Side-chain substitutions in a minibinder designed against UPF0340 protein SAMN04488692_11414

The target was the UPF0340 protein SAMN04488692_11414 from Bacillota, or possibly one domain of it.

Target sequence: MVSESGLDIKQIKKDLKLILEDMIELSKFKAENVIVIGCSTSEIAGANIGKSSRPELARKIFPIIKSKLYEENLNLAFQCCEHLNRALVTDKKIAENRNLPVVTVIPHKNAGGALAAEAYNQLENPVVVEKIKAEGGIDIGDTFIGMHLREVAVPIRSRLNYLGEAHVTLAKTRPKLIGGKRAHYPE

Starting sequence of the 67-residue binder: SLNELLTKIGQAIYIAKENGQKEALKELRELYDEYLEYDDDEDDYDYFSSQFQAIMEKYRRYFDDSQ

Computed backbone of the complex, before any changes:
């Protein structure tokens, strides 16, 4: 198997499919729920130099993410890097349905995050929004997707905790619990 | 492109699940898994496209876009 810079791309694609299947099975997301995707391709590759953007890796994994989530008729929002304030690339229809203001930035593959830039290039009607309250998410490489999750985020455990060398966390969400058995209030 | 084809496969899988068509679902999932074993980008497009079209034609009564 030919790999990019020593990466086993075939194994990464298979592991990603498995992680996404676990997320879908364990979360029971409803059609049209929004899933936020945060991804550092540098963390997948294990490069610690901070400049290691992997546009080719992003091109290889993006279609797996899109197709697997489309199997459940889910909506996608791709988180940019911190240099774009972790803004989200999503489809215009999603921004309209969620009444989200669109901003005019265009993510650059070397400065906006490789996967988010790939999403901008590949989505039918790409827009960028500052925030969303997603029903769930996948974080590949500790990119802090929590700022875009609906309260309350609940962790999901996949069979796999890594994609390549990137640590993976998964989340679903639930409504807040108010006034429950364990609640204590100030006097 | 292969990216567009994978998107269509995912959408077809959703429809097959909603319609309870287990045979179409099995064939679509097998095609998806076969794609993951091949890492030859555009050289494999015609093969996978033809396989997808064959599945969609075989089960066309469950999919509107096969008309």
């Amino acid at each position: 198997m030919v790999s990019e810079s020593g990466l086993d791309i075939k194994q990464i694609k298979k592991d990603l499919k498995l992680i996404l299947e676990d997320m879908i099975e364990l979360s029971k997301f409803k059609a049209e729920n929004v899933i936020v995707i945060g991804c550092s391709t540098s963390e997948i590759a294990g490069a610690n130099i901070g400049k290691s953007s992997r546009p080719e890796l992003a091109r290889k994994i993006f279609p797996i993410i899109k197709s697997k989530l489309y199997e459940e008729n889910l909506n996608l929002a791709f988180q940019c890097c911190e240099h774009l304030n972790r803004a989200l690339v999503t489809d215009k229809k999603i921004a309209e349905n969620r009444n989200l203001p669109v901003v005019t930035v265009i993510p650059h593959k070397n400065a906006g995050g490789a996967l988010a830039a790939e999403a901008y290039n590949q989505l039918e009607n790409p827009v960028v929004v500052e925030k969303i309250k997603a029903e769930g998410g996948i974080d590949i490489g500790d990119t802090f997707i929590g700022m875009h999750l609906r309260e309350v985020a609940v962790p999901i455990r996949s069979r796999l905790n890594y994609l390549g060398e990137a640590h993976v966390t998964l989340a679903k969400t639930r409504p807040k619990l108010i006034g429950g058995k364990r609640a204590h209030y100030p006097e | 492109s292969l990216n567009e084809l994978l998107t269509k496969i995912g959408q077809a899988i959703y429809i097959a699940k909603e319609n309870g068509q287990k045979e179409a679902l099995k064939e679509l999932r097998e095609l998806y898994d076969e794609y993951l074993e091949y890492d030859d980008d555009e050289d494999d497009y015609d093969y996978f496209s033809s396989q997808f079209q064959a599945i969609m034609e075989k089960y066309r009564r469950y999919f509107d876009d096969s008309q």

Every structure described here, and every gain, loss or lack of change in binding, was computed rather than measured.

We begin with p.Thr7Ser, in the binder's first helix, where threonine rested against the target's Lys66 and Tyr70. The substitution was predicted to compromise affinity. Serine still touched Tyr70 and now hydrogen-bonded to Lys66, and the binder's Asp40 gained a salt bridge to target Lys13. These polar gains apparently did not repay the packing supplied by threonine's methyl group.

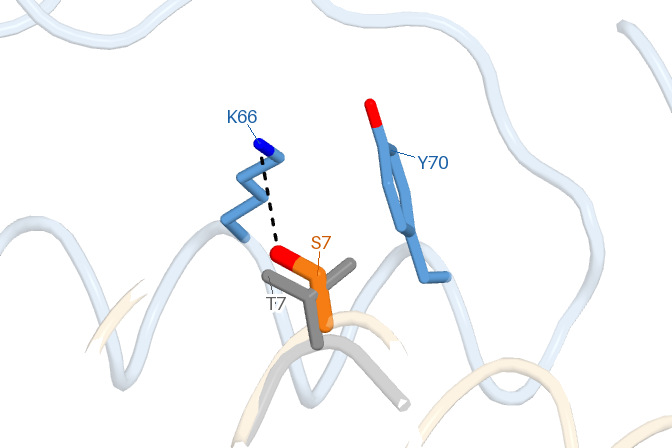
Close-up of p.Thr7Ser with target Lys66 and Tyr70, showing the old side chain in gray, the new one in orange and target residues in blue. The close-ups each come from a single predicted structure, whose polar contacts are dashed; the text follows the consensus of the predictions, so the two can differ.

The next candidate, p.Leu36Val, altered a leucine in the second helix that lay against the target's Lys13, Lys17 and Ile64. This variant lost a great deal of predicted affinity and could not be placed reliably on the target. Valine is a carbon shorter and may have failed to reach the greasy patch formed by Ile64 and the lysine stems.

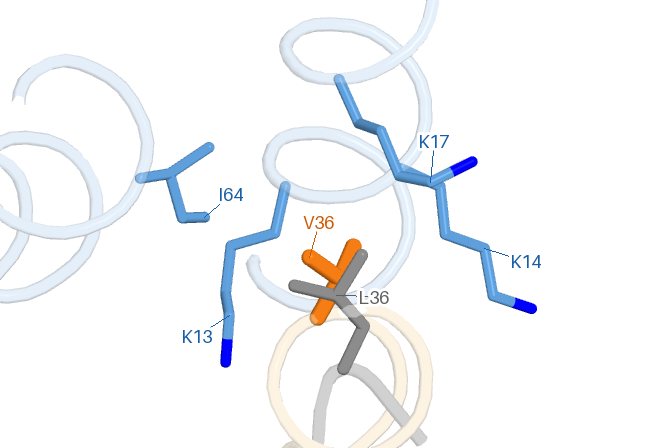
The p.Leu36Val substitution beside target Lys13, Lys14, Lys17 and Ile64.

With p.Leu36Ile, the same leucine gave way to its isomer. Here the substitution sharply lowered computed binding, again leaving no trustworthy arrangement of the complex. Size and hydrophobicity were evidently not enough. Like valine, isoleucine branches next to the backbone, which changes its shape and suits a helix less well.

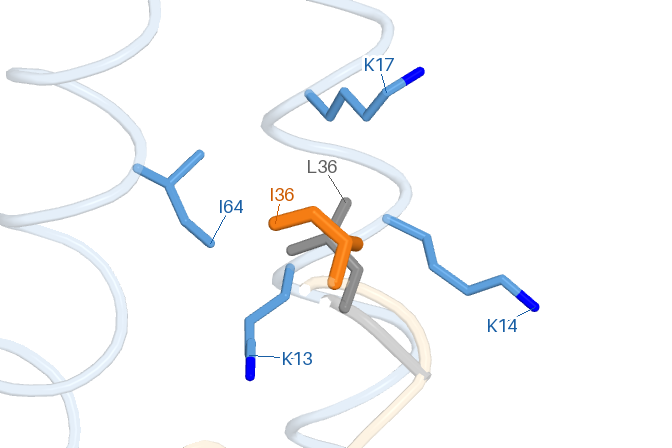
The p.Leu36Ile substitution beside target Lys13, Lys14, Lys17 and Ile64.

Back in the first helix, p.Tyr14Ile replaced a ring that lay across the target's Glu71, Glu72 and Asn73. After this change, predicted affinity was far lower, and the binder's position was uncertain. A stubby, branched hydrocarbon was probably a poor cover for this polar helix end.

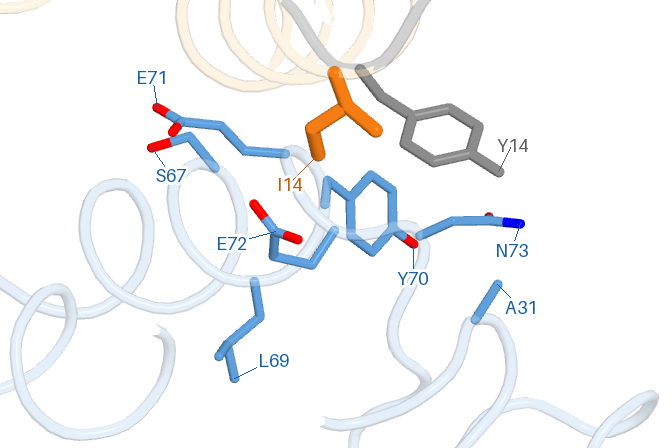
The p.Tyr14Ile variant laid onto the parent's pose, near target Tyr70, Glu71, Glu72 and Asn73.

Candidate p.Asp33Asn changed a second-helix aspartate that formed a salt bridge with target Lys17. Relative to the parent sequence, modelled affinity decreased steeply, and no dependable binding mode emerged. Asparagine has nearly the same shape but is neutral, which suggested that the charge itself mattered.

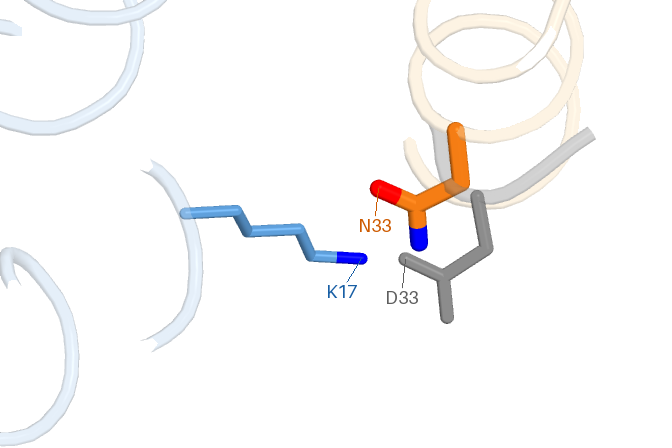
The p.Asp33Asn substitution with target Lys17.

In p.Tyr14Ser, the ring spanning target Glu71, Glu72 and Asn73 became a small polar group. This was predicted to weaken affinity. Serine reached only Glu71, and the binder's Gln11 lost its contact with target Tyr70. Lost coverage was the likely cost, although serine did less harm than isoleucine, perhaps because its polarity suited the surroundings.

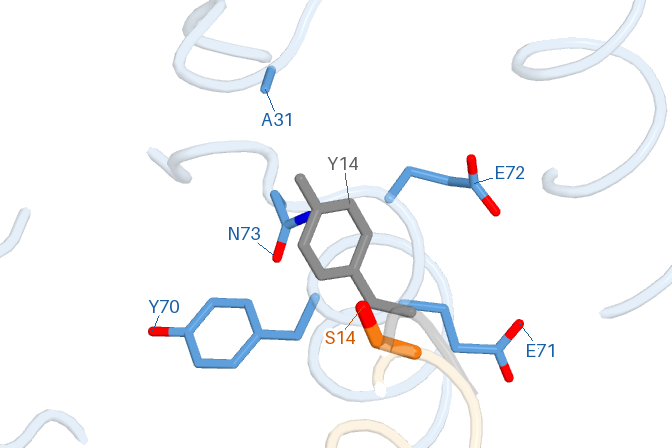
The p.Tyr14Ser substitution among target Ala31, Tyr70, Glu71, Glu72 and Asn73.

Then p.Leu36Tyr put an aromatic ring in place of the leucine touching target Lys13, Lys17 and Ile64. The variant lost much of its predicted affinity and had no convincing placement. Smaller, reshaped and larger side chains had now all fared badly, suggesting a close fit to leucine.

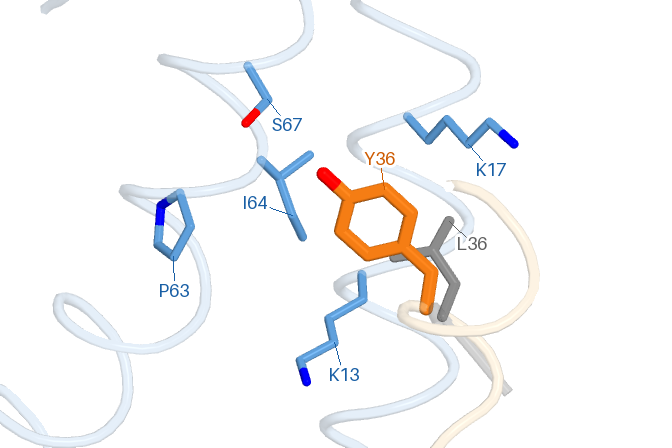
The p.Leu36Tyr substitution with target Lys13, Lys17, Pro63, Ile64 and Ser67.

Candidate p.Gln11Arg concerned a first-helix glutamine that leaned on target Tyr70. Here the substitution lowered computed binding. Arginine leaned on the same ring, so the contacts did not explain the decline.

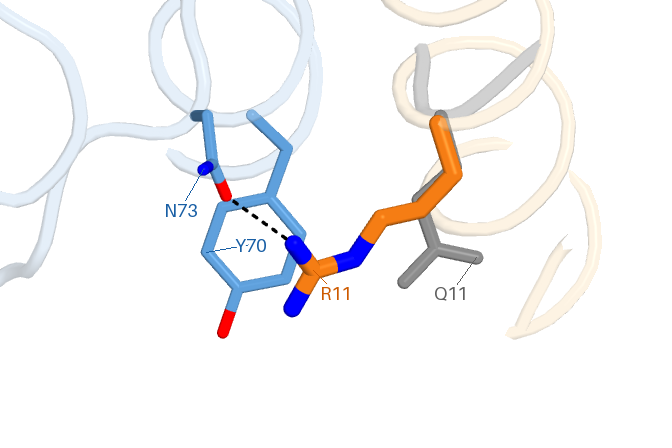
The p.Gln11Arg substitution near target Tyr70 and Asn73.

The binder had its own Lys17, in the first helix, and p.Lys17Leu replaced it. That lysine hydrogen-bonded to the backbone of target Glu71 and formed a salt bridge with target Glu72. After the change, expected affinity was much lower, and the complex could not be modelled with confidence. Leucine can make neither interaction, so this acidic spot probably needed a positively charged hydrogen-bond donor.

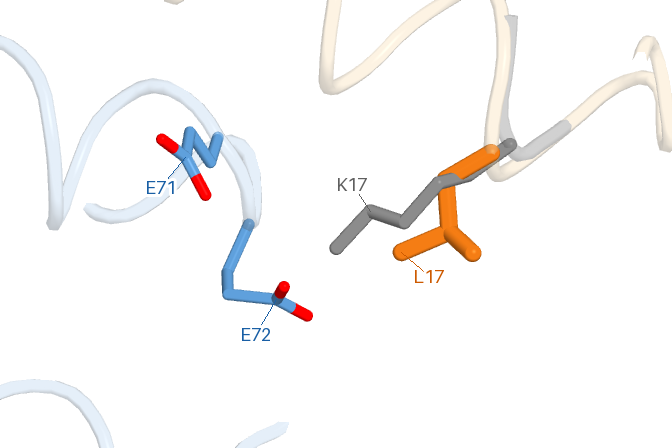
The p.Lys17Leu variant superimposed on the parent's pose, with target Glu71 and Glu72.

In the loop after the second helix, p.Tyr38Met changed a tyrosine that only grazed target Lys13. Predicted affinity increased, and this candidate became the parent sequence. Methionine itself merely brushed target Lys10, but the binder's Asp39 gained a salt bridge to Lys10, and its Asp40 one to Lys13. The benefit was probably indirect, with a more flexible side chain letting the acidic loop settle against the lysines.

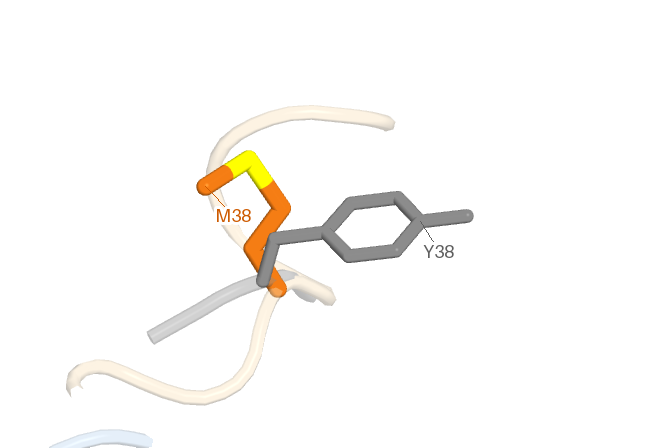
Close-up of p.Tyr38Met, with no target residue near enough to be drawn.

On this new parent, p.Tyr32His altered a second-helix tyrosine that packed against target Lys17, Ser67 and Lys68 and hydrogen-bonded to Ser67. The substitution severely compromised predicted affinity, and the binder's placement became unreliable. Histidine's smaller, more polar ring may have been a poor partner for the hydrocarbon stems of the lysines.

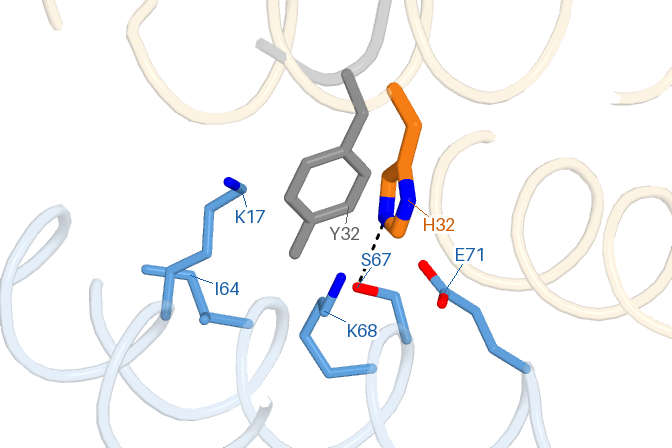
The p.Tyr32His substitution among target Lys17, Ile64, Ser67, Lys68 and Glu71.

Candidate p.Tyr14Phe removed just the hydroxyl from the ring lying over target Glu71, Glu72 and Asn73. This variant lost affinity in the prediction, although phenylalanine touched the same residues. The hydroxyl may have suited this polar edge, but no specific hydrogen bond accounted for the difference.

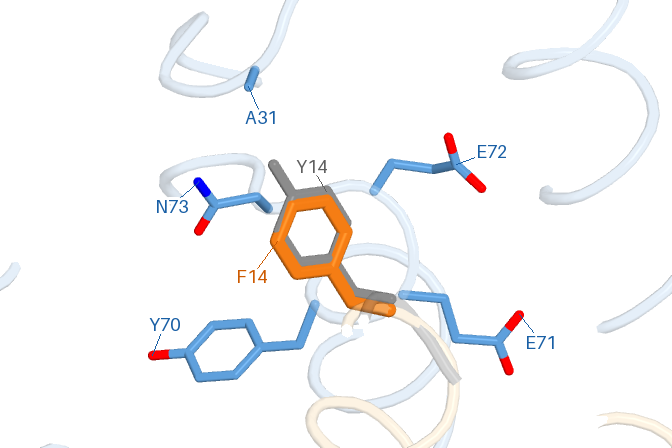
The p.Tyr14Phe substitution among target Ala31, Tyr70, Glu71, Glu72 and Asn73.

With p.Tyr32Leu, an aliphatic side chain replaced the ring that met target Lys17, Ser67 and Lys68. Here computed binding fell a long way. Leucine touched target Ser67 and Glu71, leaving both lysines, and the whole binder shifted. Its Leu6 picked up target Lys66 and Ser67, its Thr7 traded packing on Lys66 for a hydrogen bond, and its Asn3 and Gln11 lost target Phe62 and Tyr70, respectively. Hydrophobicity without a broad, flat ring seemed unable to hold the original arrangement.

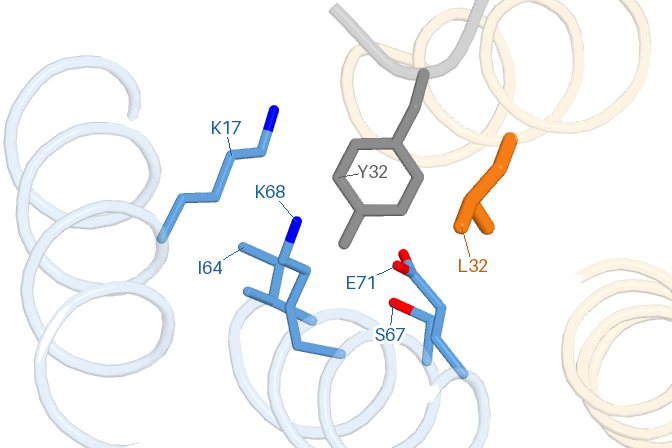
The p.Tyr32Leu substitution among target Lys17, Ile64, Ser67, Lys68 and Glu71.

In the binder's loop, p.Asp39Leu replaced the aspartate now paired with target Lys10. Afterwards, predicted affinity was far lower, with no credible model of the complex. Losing a negative charge beside a lysine-rich surface was probably part of the reason.

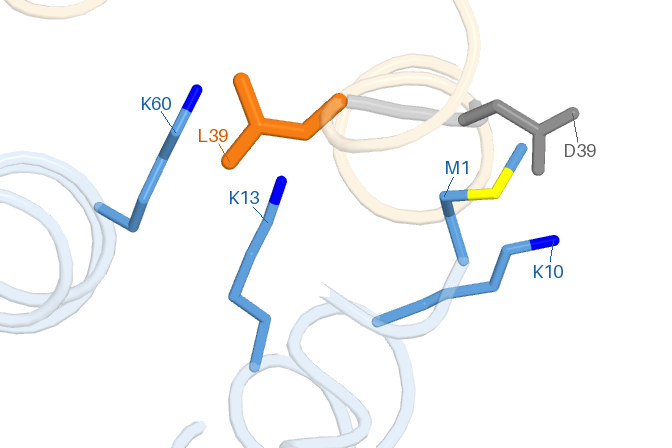
The p.Asp39Leu variant laid onto the parent's pose, near target Met1, Lys10, Lys13 and Lys60.

Candidate p.Tyr32Phe took the hydroxyl off the tyrosine that packed on target Lys17, Ser67 and Lys68 and hydrogen-bonded to Ser67. Modelled affinity increased greatly, and this became the parent sequence, with Met38 retained. Phenylalanine kept both lysine contacts and exchanged Ser67 for the target's Ile64. The binder's Leu6 gained a backbone hydrogen bond to Ser67, while its Asn3 lost target Phe62. Taken with histidine and leucine, this suggested that the site preferred a large, nonpolar ring, and that dropping the hydroxyl let it settle against Ile64.

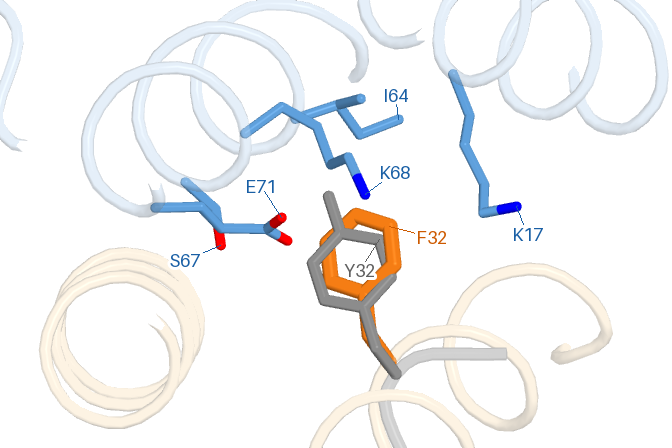
The p.Tyr32Phe substitution among target Lys17, Ile64, Ser67, Lys68 and Glu71.

Next, p.Gln11Lys revisited the glutamine resting on target Tyr70. The substitution left predicted affinity about the same and was not carried forward. Lysine kept the contact with the ring. Positive charge alone was therefore unlikely to explain arginine's result, although that was obtained on an earlier parent.

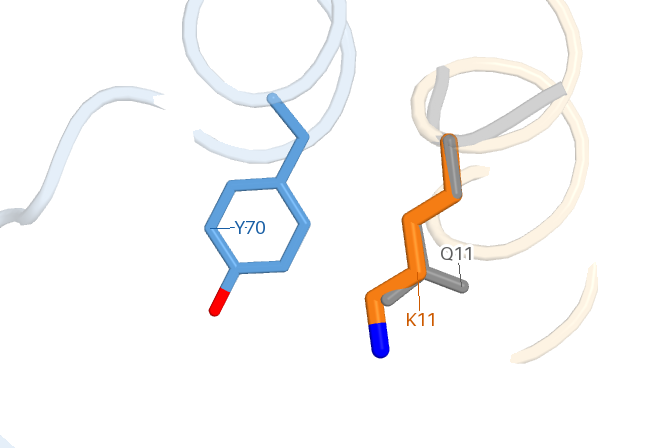
The p.Gln11Lys substitution with target Tyr70.

With p.Asp39Ile, the loop aspartate bridging to target Lys10 was exchanged for a branched hydrocarbon. The variant lost predicted affinity. Isoleucine made only glancing contact with target Lys60, and the binder's Asp40 let go of target Lys13 and Lys60. Nearby, the binder's Tyr35 gained packing and a backbone hydrogen bond with Lys13, and its Glu37 swapped a backbone hydrogen bond to Lys10 for a salt bridge. This rearrangement may have softened the loss compared with leucine, but both results favored aspartate.

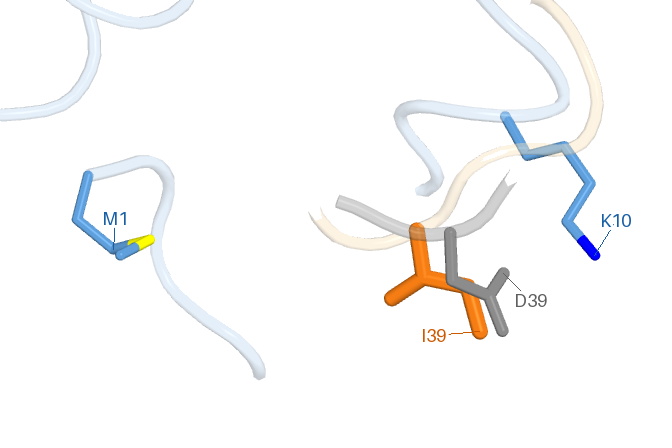
The p.Asp39Ile substitution near target Met1 and Lys10.

Candidate p.Gln53Asn shortened a glutamine in the binder's third helix that had no steady contact with the target. Here computed binding held roughly steady, and the parent sequence was kept. Asparagine made no lasting contact either, as one would expect of a conservative change away from the interface.

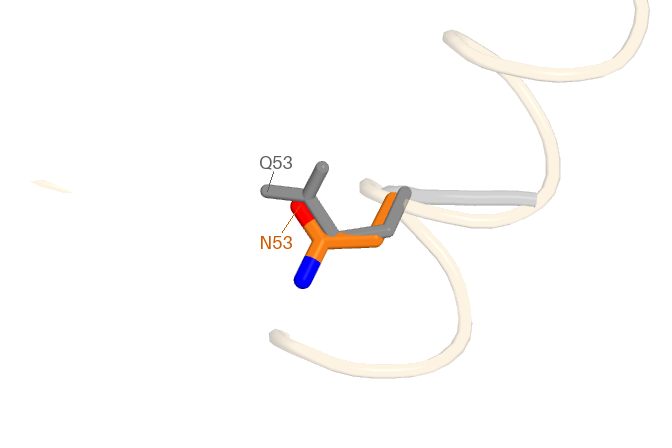
Close-up of p.Gln53Asn, with no target residue near enough to be drawn.

The best design overall was p.Tyr32Phe + p.Tyr38Met. It had a confidently modelled interface and was predicted to bind far better than the starting design.

Final sequence: SLNELLTKIGQAIYIAKENGQKEALKELRELFDEYLEMDDDEDDYDYFSSQFQAIMEKYRRYFDDSQ

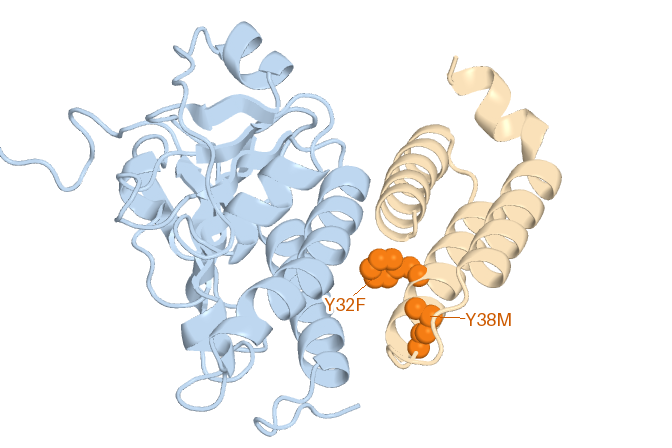
The whole final complex, with the target in pale blue, the binder in pale orange and the side chains of p.Tyr32Phe + p.Tyr38Met as orange spheres.

What did this target want from a binder? The predictions favored nonpolar side chains of the right shape against its Ile64 and the neighboring lysine stems: phenylalanine at binder position 32 and leucine at 36. Around them, they favored matched charges, with binder Asp33 facing target Lys17, binder Asp39 facing target Lys10, and binder Lys17 facing target Glu72. Methionine at 38 seemed to help the acidic loop engage.

Along the first helix, the predictions preferred threonine at 7 against target Lys66 and Tyr70, and tyrosine at 14 over target Glu71 to Asn73, while position 11 accepted glutamine or lysine. They argued against arginine at 11, histidine or leucine at 32, resizing or reshaping Leu36, and neutralizing the binder's charges at 17, 33 or 39. Even a hydroxyl had to be judged by its surroundings, since the models favored keeping it at 14 and removing it at 32.